# Substitutions in a minibinder against a STAS-like domain

The surface that this binder covered was built largely from loops of its target, a STAS-like domain-containing protein from a Deltaproteobacteria bacterium. One loop displayed a lysine and an arginine side by side, a neighbouring stretch offered exposed backbone next to a glutamate, and a helix bearing another lysine bordered the site.

Target sequence: MTDRNMATIKIYDLLRKRALVTRESARAIKDLLVAPLDPNGGALALDFSGIEAVTPSFVDEIITVLGEAASVGRKGLRVVFLNPPTRLSGKFLAIARRHGLHMVESLPGTWTITKDAPAAETLP

Starting minibinder, 71 residues: SIKREGDRRLSEVFQKGIELAGEDILVSPKFKPSQDSREELEEVLSMFKNEHGLSEEDVKLARALWELYNQ

Computed backbone of the complex, before any changes:
């Protein structure tokens, strides 16, 4: 059983840039990023193939755009980063945490971001 | 060749920016800025200068090298 209706977006195909630097670039593709998000639990893979440089500002804005588009409060947002230009580091974990999201390397070179609250493991 | 030398010199300026930025940029070892669009080049140079201290002289050099060897 594969993931239901998970869309994959190759960022290079949308921006035609090898370096993803600015929040403006991230906002420029907002409508294309949010179109595949299902109100019932958006799942999206962002494929970084062809991308050779990425800044935290770009990623932060991508997460901002997706979080706003999900707009369902604690309903699941699930985003997968594929083929990052280098190993994703603690900076990206910190970005996800600032947005109230959980980010893990689910497979080598694959990072999964979810909006699940770990309330069962973390007592209030 | 002149193009190969220009690519090497342009990459050297970008390496300075990458070293200044440190963990604030993730860069593939295969990155070659001479293949960027002009818009892409200017975005990266501006970020290096304004956020990470790359000198204006180095920005001007990189821009000149890119223009010389891309038209």
């Amino acid at each position: 059983m594969t993931d239901r209706n998970m869309a994959t977006i190759k960022i290079y195909d949308l921006l035609r840039k090898r370096a993803l630097v600015t929040r403006e670039s991230a906002r420029a593709i907002k409508d294309l990023l949010v179109a595949p998000l299902d109100p019932n639990g958006g799942a999206l893979a962002l494929d970084f193939s062809g991308i050779e440089a990425v800044t935290p500002s770009f990623v932060d804005e991508i997460i901002t755009v997706l979080g706003e588009a999900a707009s369902v409060g604690r309903k699941g947002l699930r985003v997968v980063f594929l083929n990052p230009p280098t190993r994703l580091s603690g900076k990206f974990l910190a970005i996800a945490r600032r947005h109230g999201l959980h980010m893990v390397e689910s497979l080598p070179g694959t990072w999964t971001i979810t909006k699940d609250a770990p309330a069962a493991e973390t007592l209030p | 060749s002149i193009k190969r030398e220009g690519d090497r010199r342009l990459s050297e300026v970008f390496q300075k920016g990458i070293e200044l930025a440190g963990e604030d940029i993730l860069v593939s070892p295969k990155f070659k800025p001479s293949q960027d669009s002009r818009e892409e080049l200017e975005e990266v140079l501006s970020m290096f200068k304004n956020e990470h201290g790359l000198s204006e002289e180095d920005v001007k050099l990189a821009r000149a090298l890119w223009e010389l060897y891309n038209q």

Every verdict on binding came from a computed assessment of a modelled structure, and nothing was measured.

The binder met this surface with a long loop, which included Asp24 through Asp36, and with its second helix, which contributed Glu39, Glu40, Glu43 and Met47. Each trial was made from, and compared with, the current lead, meaning the best design up to that point.

## The helix and loop around the target's basic residues

Trial 1 put glutamine in place of Lys32 and lysine in place of Glu40, and the result was a large predicted loss. In the starting design, the backbone of Lys32 hydrogen-bonded to the target's Arg18, while Glu40 rested against the target's Lys17 and hydrogen-bonded to the backbone of Arg18 and Ala19. The variant could not be placed reliably on the target. A positive charge facing that basic loop was a plausible cause, though the two substitutions could not be separated.

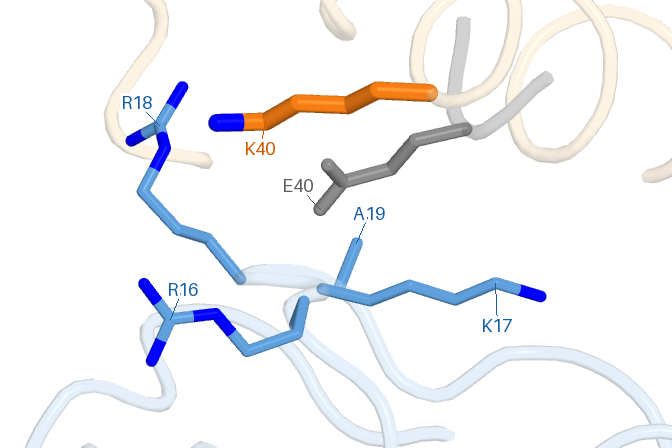
Lysine (orange) in place of Glu40 (gray), overlaid on the earlier design's pose, with target residues Arg16, Lys17, Arg18 and Ala19 in blue. The close-ups each come from a single predicted structure, whose polar contacts are dashed; the text counts only contacts that most of the models share.

With alanine in place of both Phe31 and Glu40, the design of trial 2 was predicted to bind far worse. The ring of Phe31, in the binder's loop, had lain against the target's Arg18, Ala19 and Glu52. Alanine could supply neither that broad surface nor the hydrogen bonds of a glutamate, and no trustworthy model of the complex emerged. Either truncation, or both, may have been responsible.

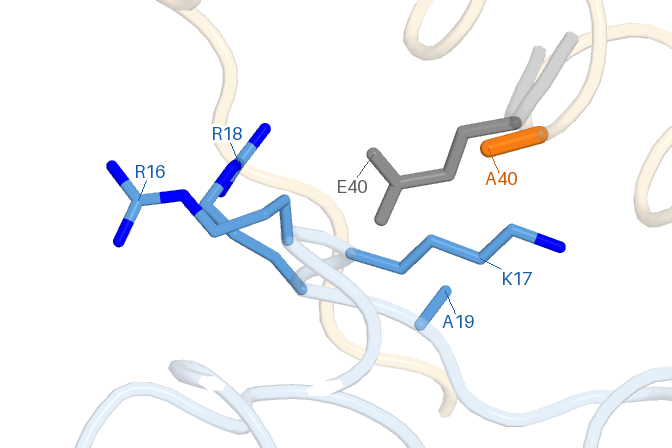
Alanine in place of Glu40, overlaid on the earlier design's pose, with target residues Arg16 to Ala19.

Trial 3, tyrosine in place of Asp24, gave a predicted loss. This loop aspartate had formed a salt bridge, a close pairing of opposite charges, with the target's Lys91. The bulky, neutral tyrosine could not reproduce that pairing, which may explain the result, although the variant's position on the target was uncertain.

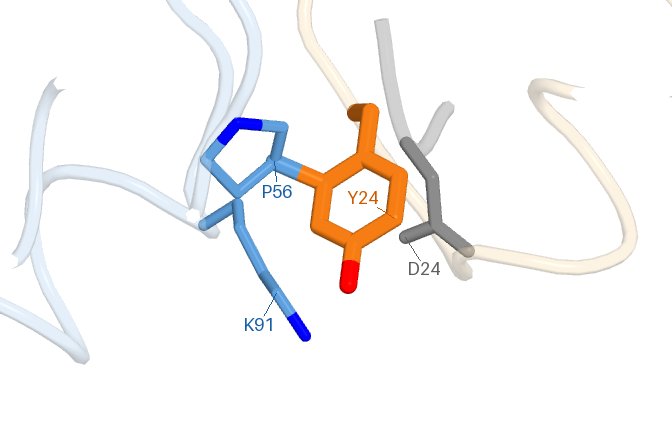
Tyrosine in place of Asp24, with the target's Pro56 and Lys91.

Arginine in place of Lys30, in trial 4, left predicted binding essentially unchanged. Both side chains merely grazed the target's Glu52 from the binder's loop, so exchanging one positive residue for another probably mattered little. The binder's Ile25 picked up a contact with the target's Ala53, but the starting design remained the current lead.

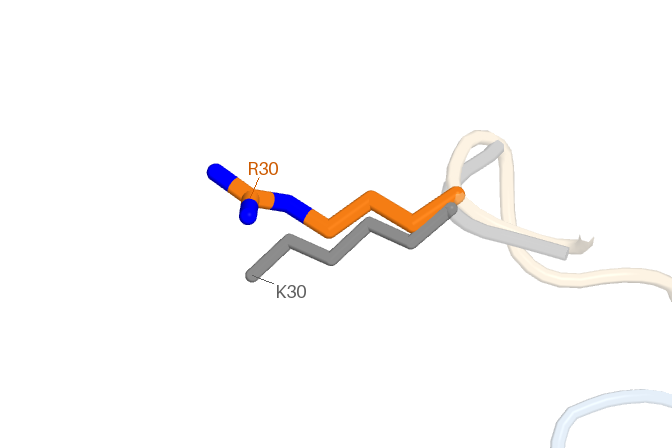
Arginine in place of Lys30, with no target residue near enough to be drawn.

Trial 5 placed glutamine at the loop position held by Asp36 and produced a large predicted gain. The aspartate had made a salt bridge with the target's Arg18, whereas the glutamine only brushed Ala19. The binder's Phe31 also lost touch with the target's Arg18 and Ala19, and the binder's Lys32 lost its backbone hydrogen bond. In exchange, the binder's Ile25, Leu26 and Ser28 settled against the target's Ala53, Val54 and Pro85, respectively.

One reading was that removing the negative charge let the loop sit more closely along another part of the target. A salt bridge in a model is therefore not always worth keeping. The Gln36 design became the current lead.

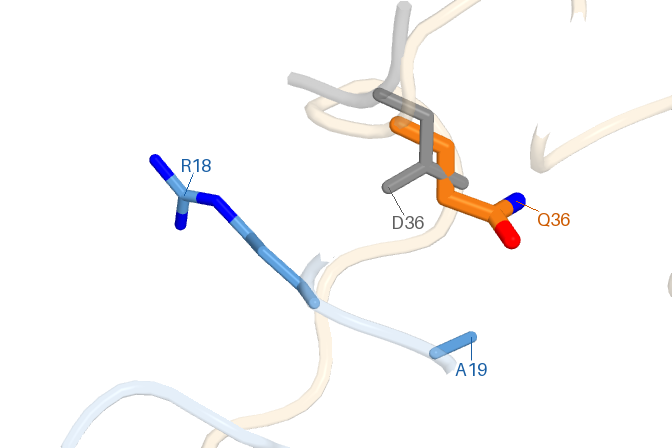
Glutamine in place of Asp36, with the target's Arg18 and Ala19.

The design of trial 6, with aspartate in place of Glu40, was expected to be a weaker binder. Aspartate carries the same charge on a side chain one carbon shorter. It formed a salt bridge with the target's Lys17 and kept the hydrogen bond to the backbone of Arg18, but lost the one to Ala19. The binder's Glu39 also stopped packing against Lys17. New contacts from the binder's Gln36 and Met47 did not compensate, which suggested that reach mattered at position 40 and that charge alone was insufficient.

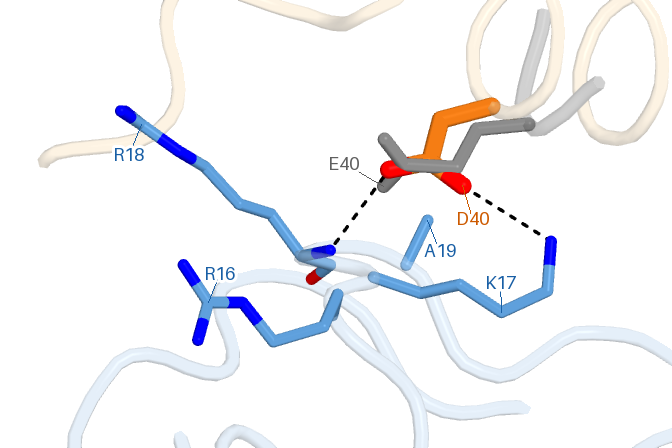
Aspartate in place of Glu40, with target residues Arg16 to Ala19.

## Backbone pairing and the side chains that flank it

In trial 7, glycine in place of Leu26 brought a predicted gain. The leucine had nestled against the target's Val54, Phe92 and Trp111, while its backbone hydrogen-bonded to that of Val54. Glycine kept only the hydrogen bond, and elsewhere the binder's Gln36 gained one to the target's Glu52. Giving up hydrophobic contact is usually costly, so the contacts did not readily explain this outcome; perhaps glycine's flexibility eased the backbone pairing. Gly26 was carried forward.

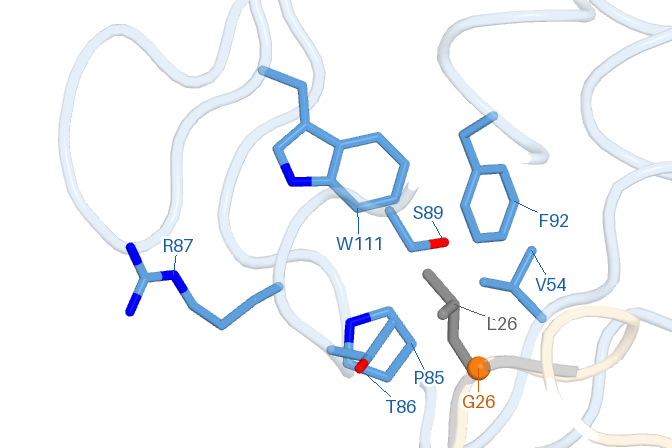
Glycine in place of Leu26, with target residues including Val54, Phe92 and Trp111.

Phenylalanine in place of Met47 led to a predicted loss in trial 8. From the second helix, both side chains touched the target's Val21 and Thr55. However, the binder's Gln36 lost its hydrogen bond to the target's Glu52, and the binder's Glu43 lost contact with Val21. The rigid ring may have fitted less comfortably than the pliable methionine and shifted the surrounding interface.

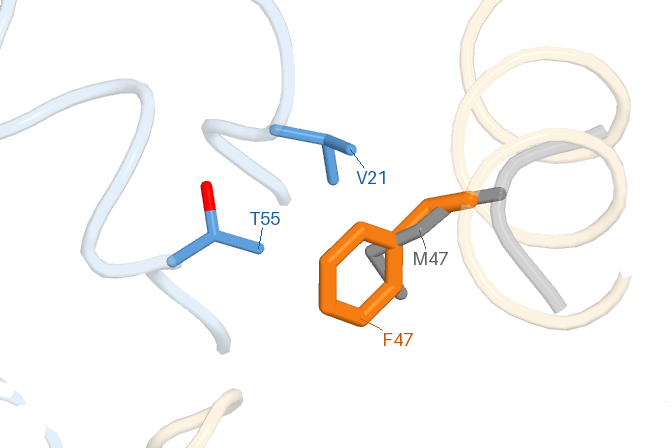
Phenylalanine in place of Met47, with the target's Val21 and Thr55.

Trial 9 tested isoleucine in place of Glu40, and the variant was predicted to bind far worse. Isoleucine lay against the target's Lys17 and Ala19, but its hydrocarbon side chain could not hydrogen-bond to the backbone of Arg18 and Ala19. This substitution came alone, so it pointed directly to the value of the glutamate's polar end.

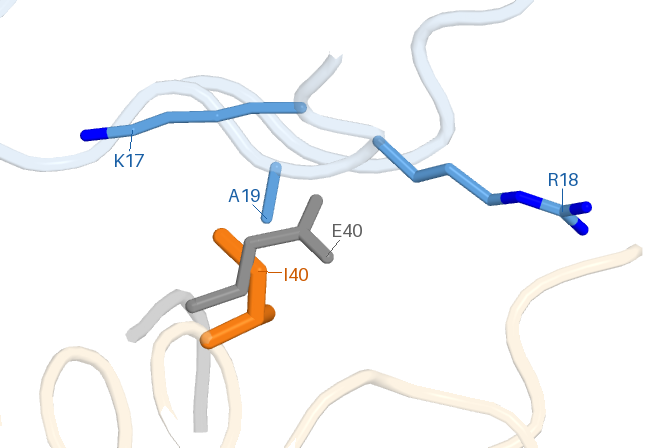
Isoleucine in place of Glu40, with the target's Lys17, Arg18 and Ala19.

Trial 10 combined lysine in place of Glu23 with arginine in place of Glu43, for a large predicted loss. Glu23, in the loop, had lain beside the target's Ser89 and Lys91. Glu43, in the helix, had formed a salt bridge with the target's Lys17 and touched Val21 and Thr22. The modelling found no dependable arrangement for the variant. Each substitution brought a positive charge to a position facing a target lysine, so repulsion at either site was a reasonable explanation.

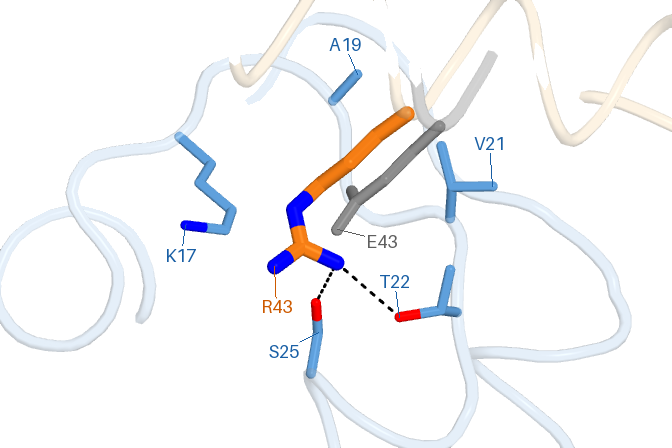
Arginine in place of Glu43, with target residues including Lys17, Val21 and Thr22.

With glutamate in place of Gln36, the design of trial 11 was expected to be a much weaker binder. The glutamine had hydrogen-bonded to the target's Glu52, whereas the similarly shaped glutamate set one negative charge near another. The binder's Phe31 and Glu43 also lost contact with the target's Ala53 and Val21, respectively. Together with trial 5, this implied that an acidic residue was poorly suited to position 36.

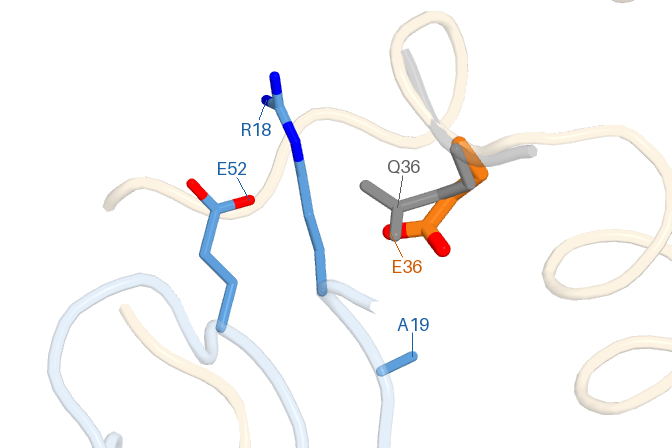
Glutamate in place of Gln36, with the target's Arg18, Ala19 and Glu52.

Tryptophan in place of Ser28, in trial 12, caused a large predicted loss. The small serine had fitted against the target's Glu52 and Pro85, with its backbone hydrogen-bonded to that of Glu52. Tryptophan lay on the target's Ala53 and Thr55 instead, without that bond. The binder also lost the backbone pairing of Gly26 with the target's Val54 and the salt bridge from Asp24 to the target's Lys91. Although the binder's Val27 and Lys30 found new contacts, the large ring appeared to have pushed the loop out of alignment.

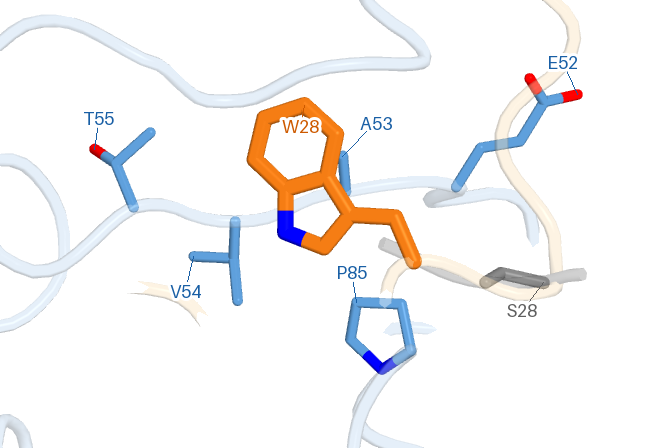
Tryptophan in place of Ser28, with target residues Glu52 to Thr55 and Pro85.

## The long loop and the acidic face of the helix

Trial 13 introduced phenylalanine in place of Ile25 and leucine in place of Gln36, and this design was predicted to bind better. Phe25 rested on the target's Ala53, as isoleucine had. Leu36 gave up the hydrogen bond to the target's Glu52 and only skimmed Arg18 and Ala19. The binder's Val27 now reached Ala53, and its Gln35 leaned on Arg18, while its Glu40 no longer packed against that arginine.

Neither substitution could be credited alone, but the hydrogen bond from position 36 was evidently dispensable in this combination. Both became part of the current lead.

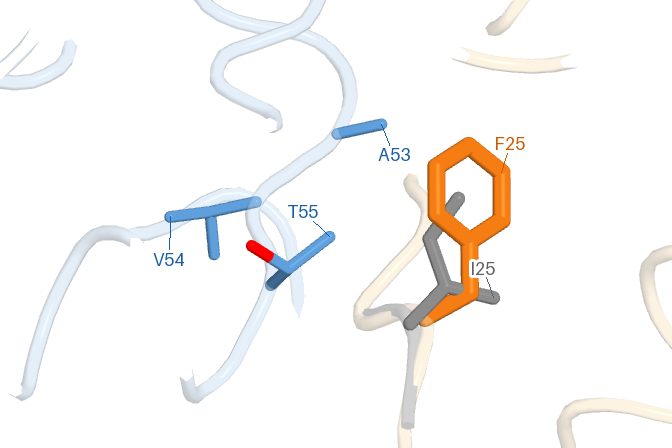
Phenylalanine in place of Ile25, with the target's Ala53, Val54 and Thr55.

In trial 14, tyrosine in place of Lys32 and lysine in place of Glu40 gave a large predicted loss. Lys32 had made only a glancing contact with the target's Glu52, whereas Glu40 had still held the backbone of the target's Arg18 and Ala19. No convincing bound structure was obtained. Given the single substitutions in trials 6 and 9, position 40 was the likelier cause, although an effect of the tyrosine could not be excluded.

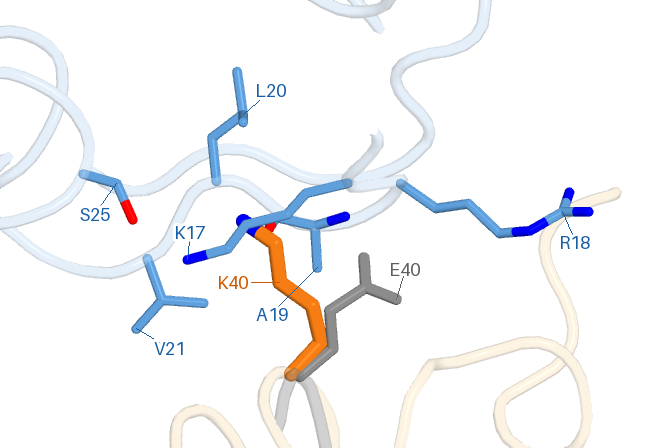
Lysine in place of Glu40, overlaid on the earlier design's pose, with target residues Lys17 to Val21 and Ser25.

Methionine in place of Asp24 and leucine in place of Phe31 were paired in trial 15, and the variant was predicted to bind worse. Methionine touched the target's Pro56 and Lys91 but could not form the salt bridge with the latter. Leucine kept the ring's contact with the target's Glu52 and lost the one with Ala53. Either change could have outweighed a new contact between the binder's Leu36 and the target's Arg18.

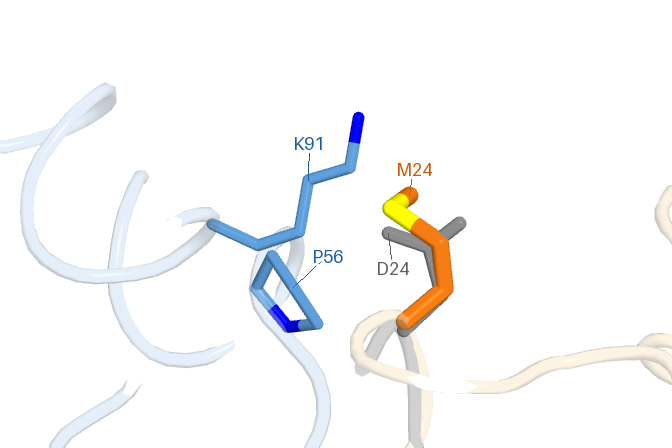
Methionine in place of Asp24, with the target's Pro56 and Lys91.

Trial 16 put arginine in place of Lys30 in the current lead, with no appreciable change in predicted binding. As in trial 4, either side chain scarcely reached the target's Glu52. A new hydrogen bond from the backbone of the binder's Lys32 to that glutamate made no evident difference, and Lys30 was retained.

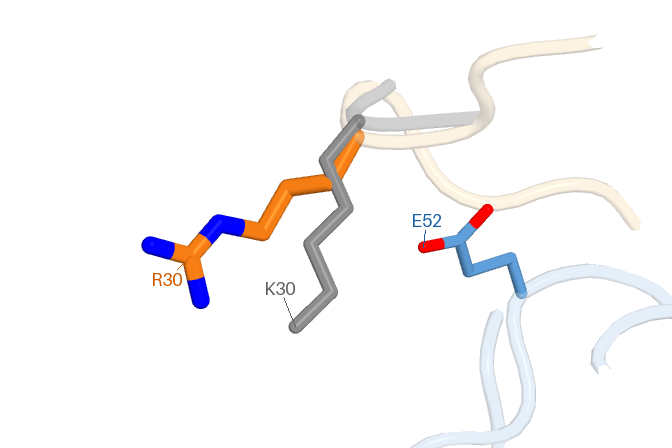
Arginine in place of Lys30, with the target's Glu52.

With methionine in place of Glu40, trial 17 yielded a design expected to be a far weaker binder. Methionine was long enough to touch the target's Lys17 and Ala19, but the hydrogen bonds to the target's backbone disappeared, as did the salt bridge between the binder's Glu39 and Lys17. Length without a carboxylate seemed a poorer match than the short carboxylate of aspartate.

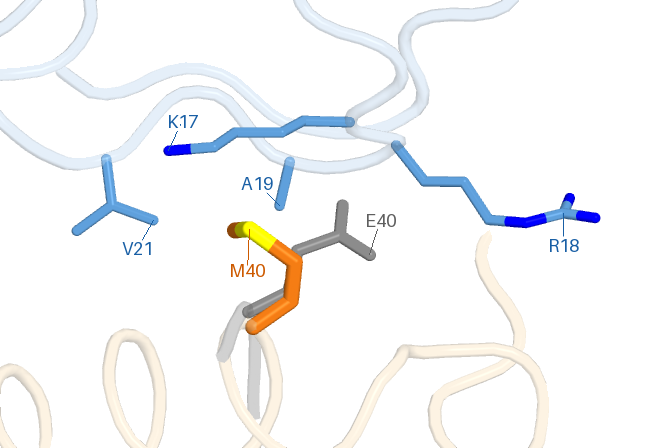
Methionine in place of Glu40, with the target's Lys17, Arg18, Ala19 and Val21.

Aspartate in place of Glu23, in trial 18, left the design predicted to bind about as well as before. The shorter side chain lost contact with the target's Ser89 but stayed against Lys91. Reach apparently mattered less at this loop position than at position 40. The substitution was not carried forward.

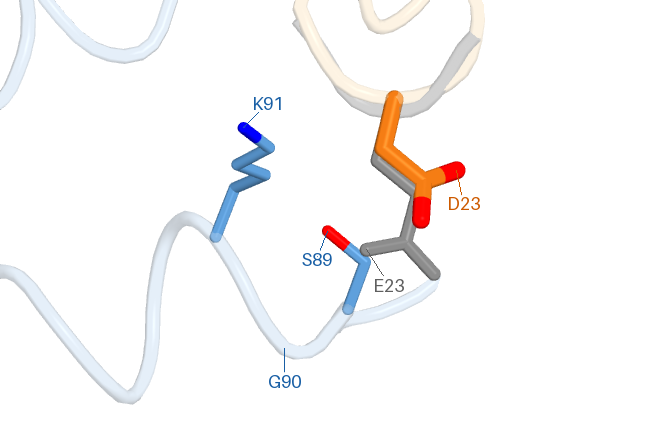
Aspartate in place of Glu23, with the target's Ser89, Gly90 and Lys91.

Trial 19, tyrosine in place of Phe31, resulted in a predicted loss. Both rings lay against the target's Glu52 and Ala53. Elsewhere, the binder's Phe25 gained a contact with the target's Thr55, and the binder's Gln35 lost a hydrogen bond to the target's Arg18. The added hydroxyl may have nudged the loop, but the ring's own contacts offered no explanation.

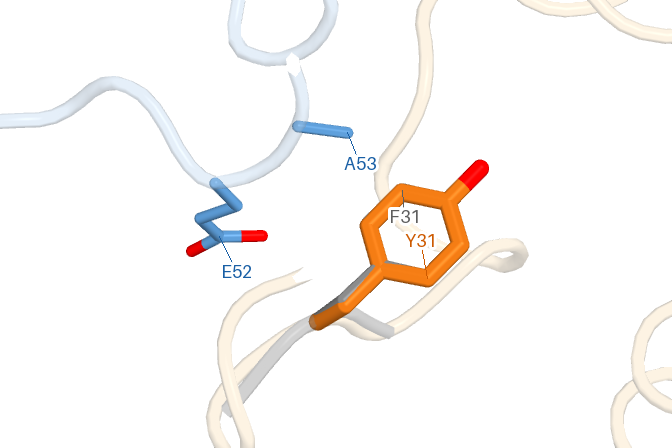
Tyrosine in place of Phe31, with the target's Glu52 and Ala53.

## The interface as a whole

The best design overall came from trial 13. It differed from the start by phenylalanine in place of Ile25, glycine in place of Leu26 and leucine in place of Asp36, the last reached by way of glutamine. It was predicted to bind far better than the starting design, and its interface was modelled with confidence.

Final sequence: SIKREGDRRLSEVFQKGIELAGEDFGVSPKFKPSQLSREELEEVLSMFKNEHGLSEEDVKLARALWELYNQ

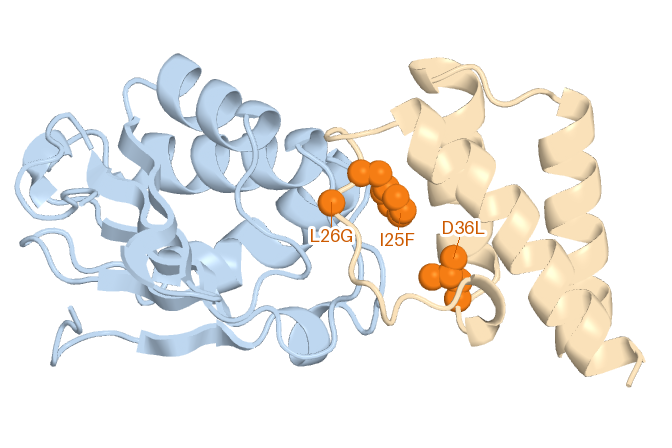
The whole final complex, with the target in pale blue, the binder in pale orange and the side chains that differ from the start as orange spheres.

On the binder's second helix, the predictions favored an acidic face. Glu40 was the clearest requirement, apparently because it had both the length and the chemistry to hydrogen-bond to the backbone of the target's Arg18 and Ala19. The binder's Glu39 and Glu43 added salt bridges to the target's Lys17, and methionine was preferred to phenylalanine at position 47, over the target's Val21.

In the binder's loop, they favored small residues where the backbones paired: Gly26 opposite the target's Val54, and Ser28 opposite its Glu52. Around these, the binder's hydrophobic Phe25, Val27 and Phe31 covered the target's Ala53, while Asp24 and either acidic residue at position 23 faced the target's Lys91. Position 36 did best uncharged, and position 30 accepted lysine or arginine alike.

The predictions argued against any of the tested replacements for Glu40, an acid at position 36, a bulky ring at 28 and tyrosine at 24 or 31. With less certainty, since those substitutions came in pairs, they also argued against positive charges facing the target's lysines.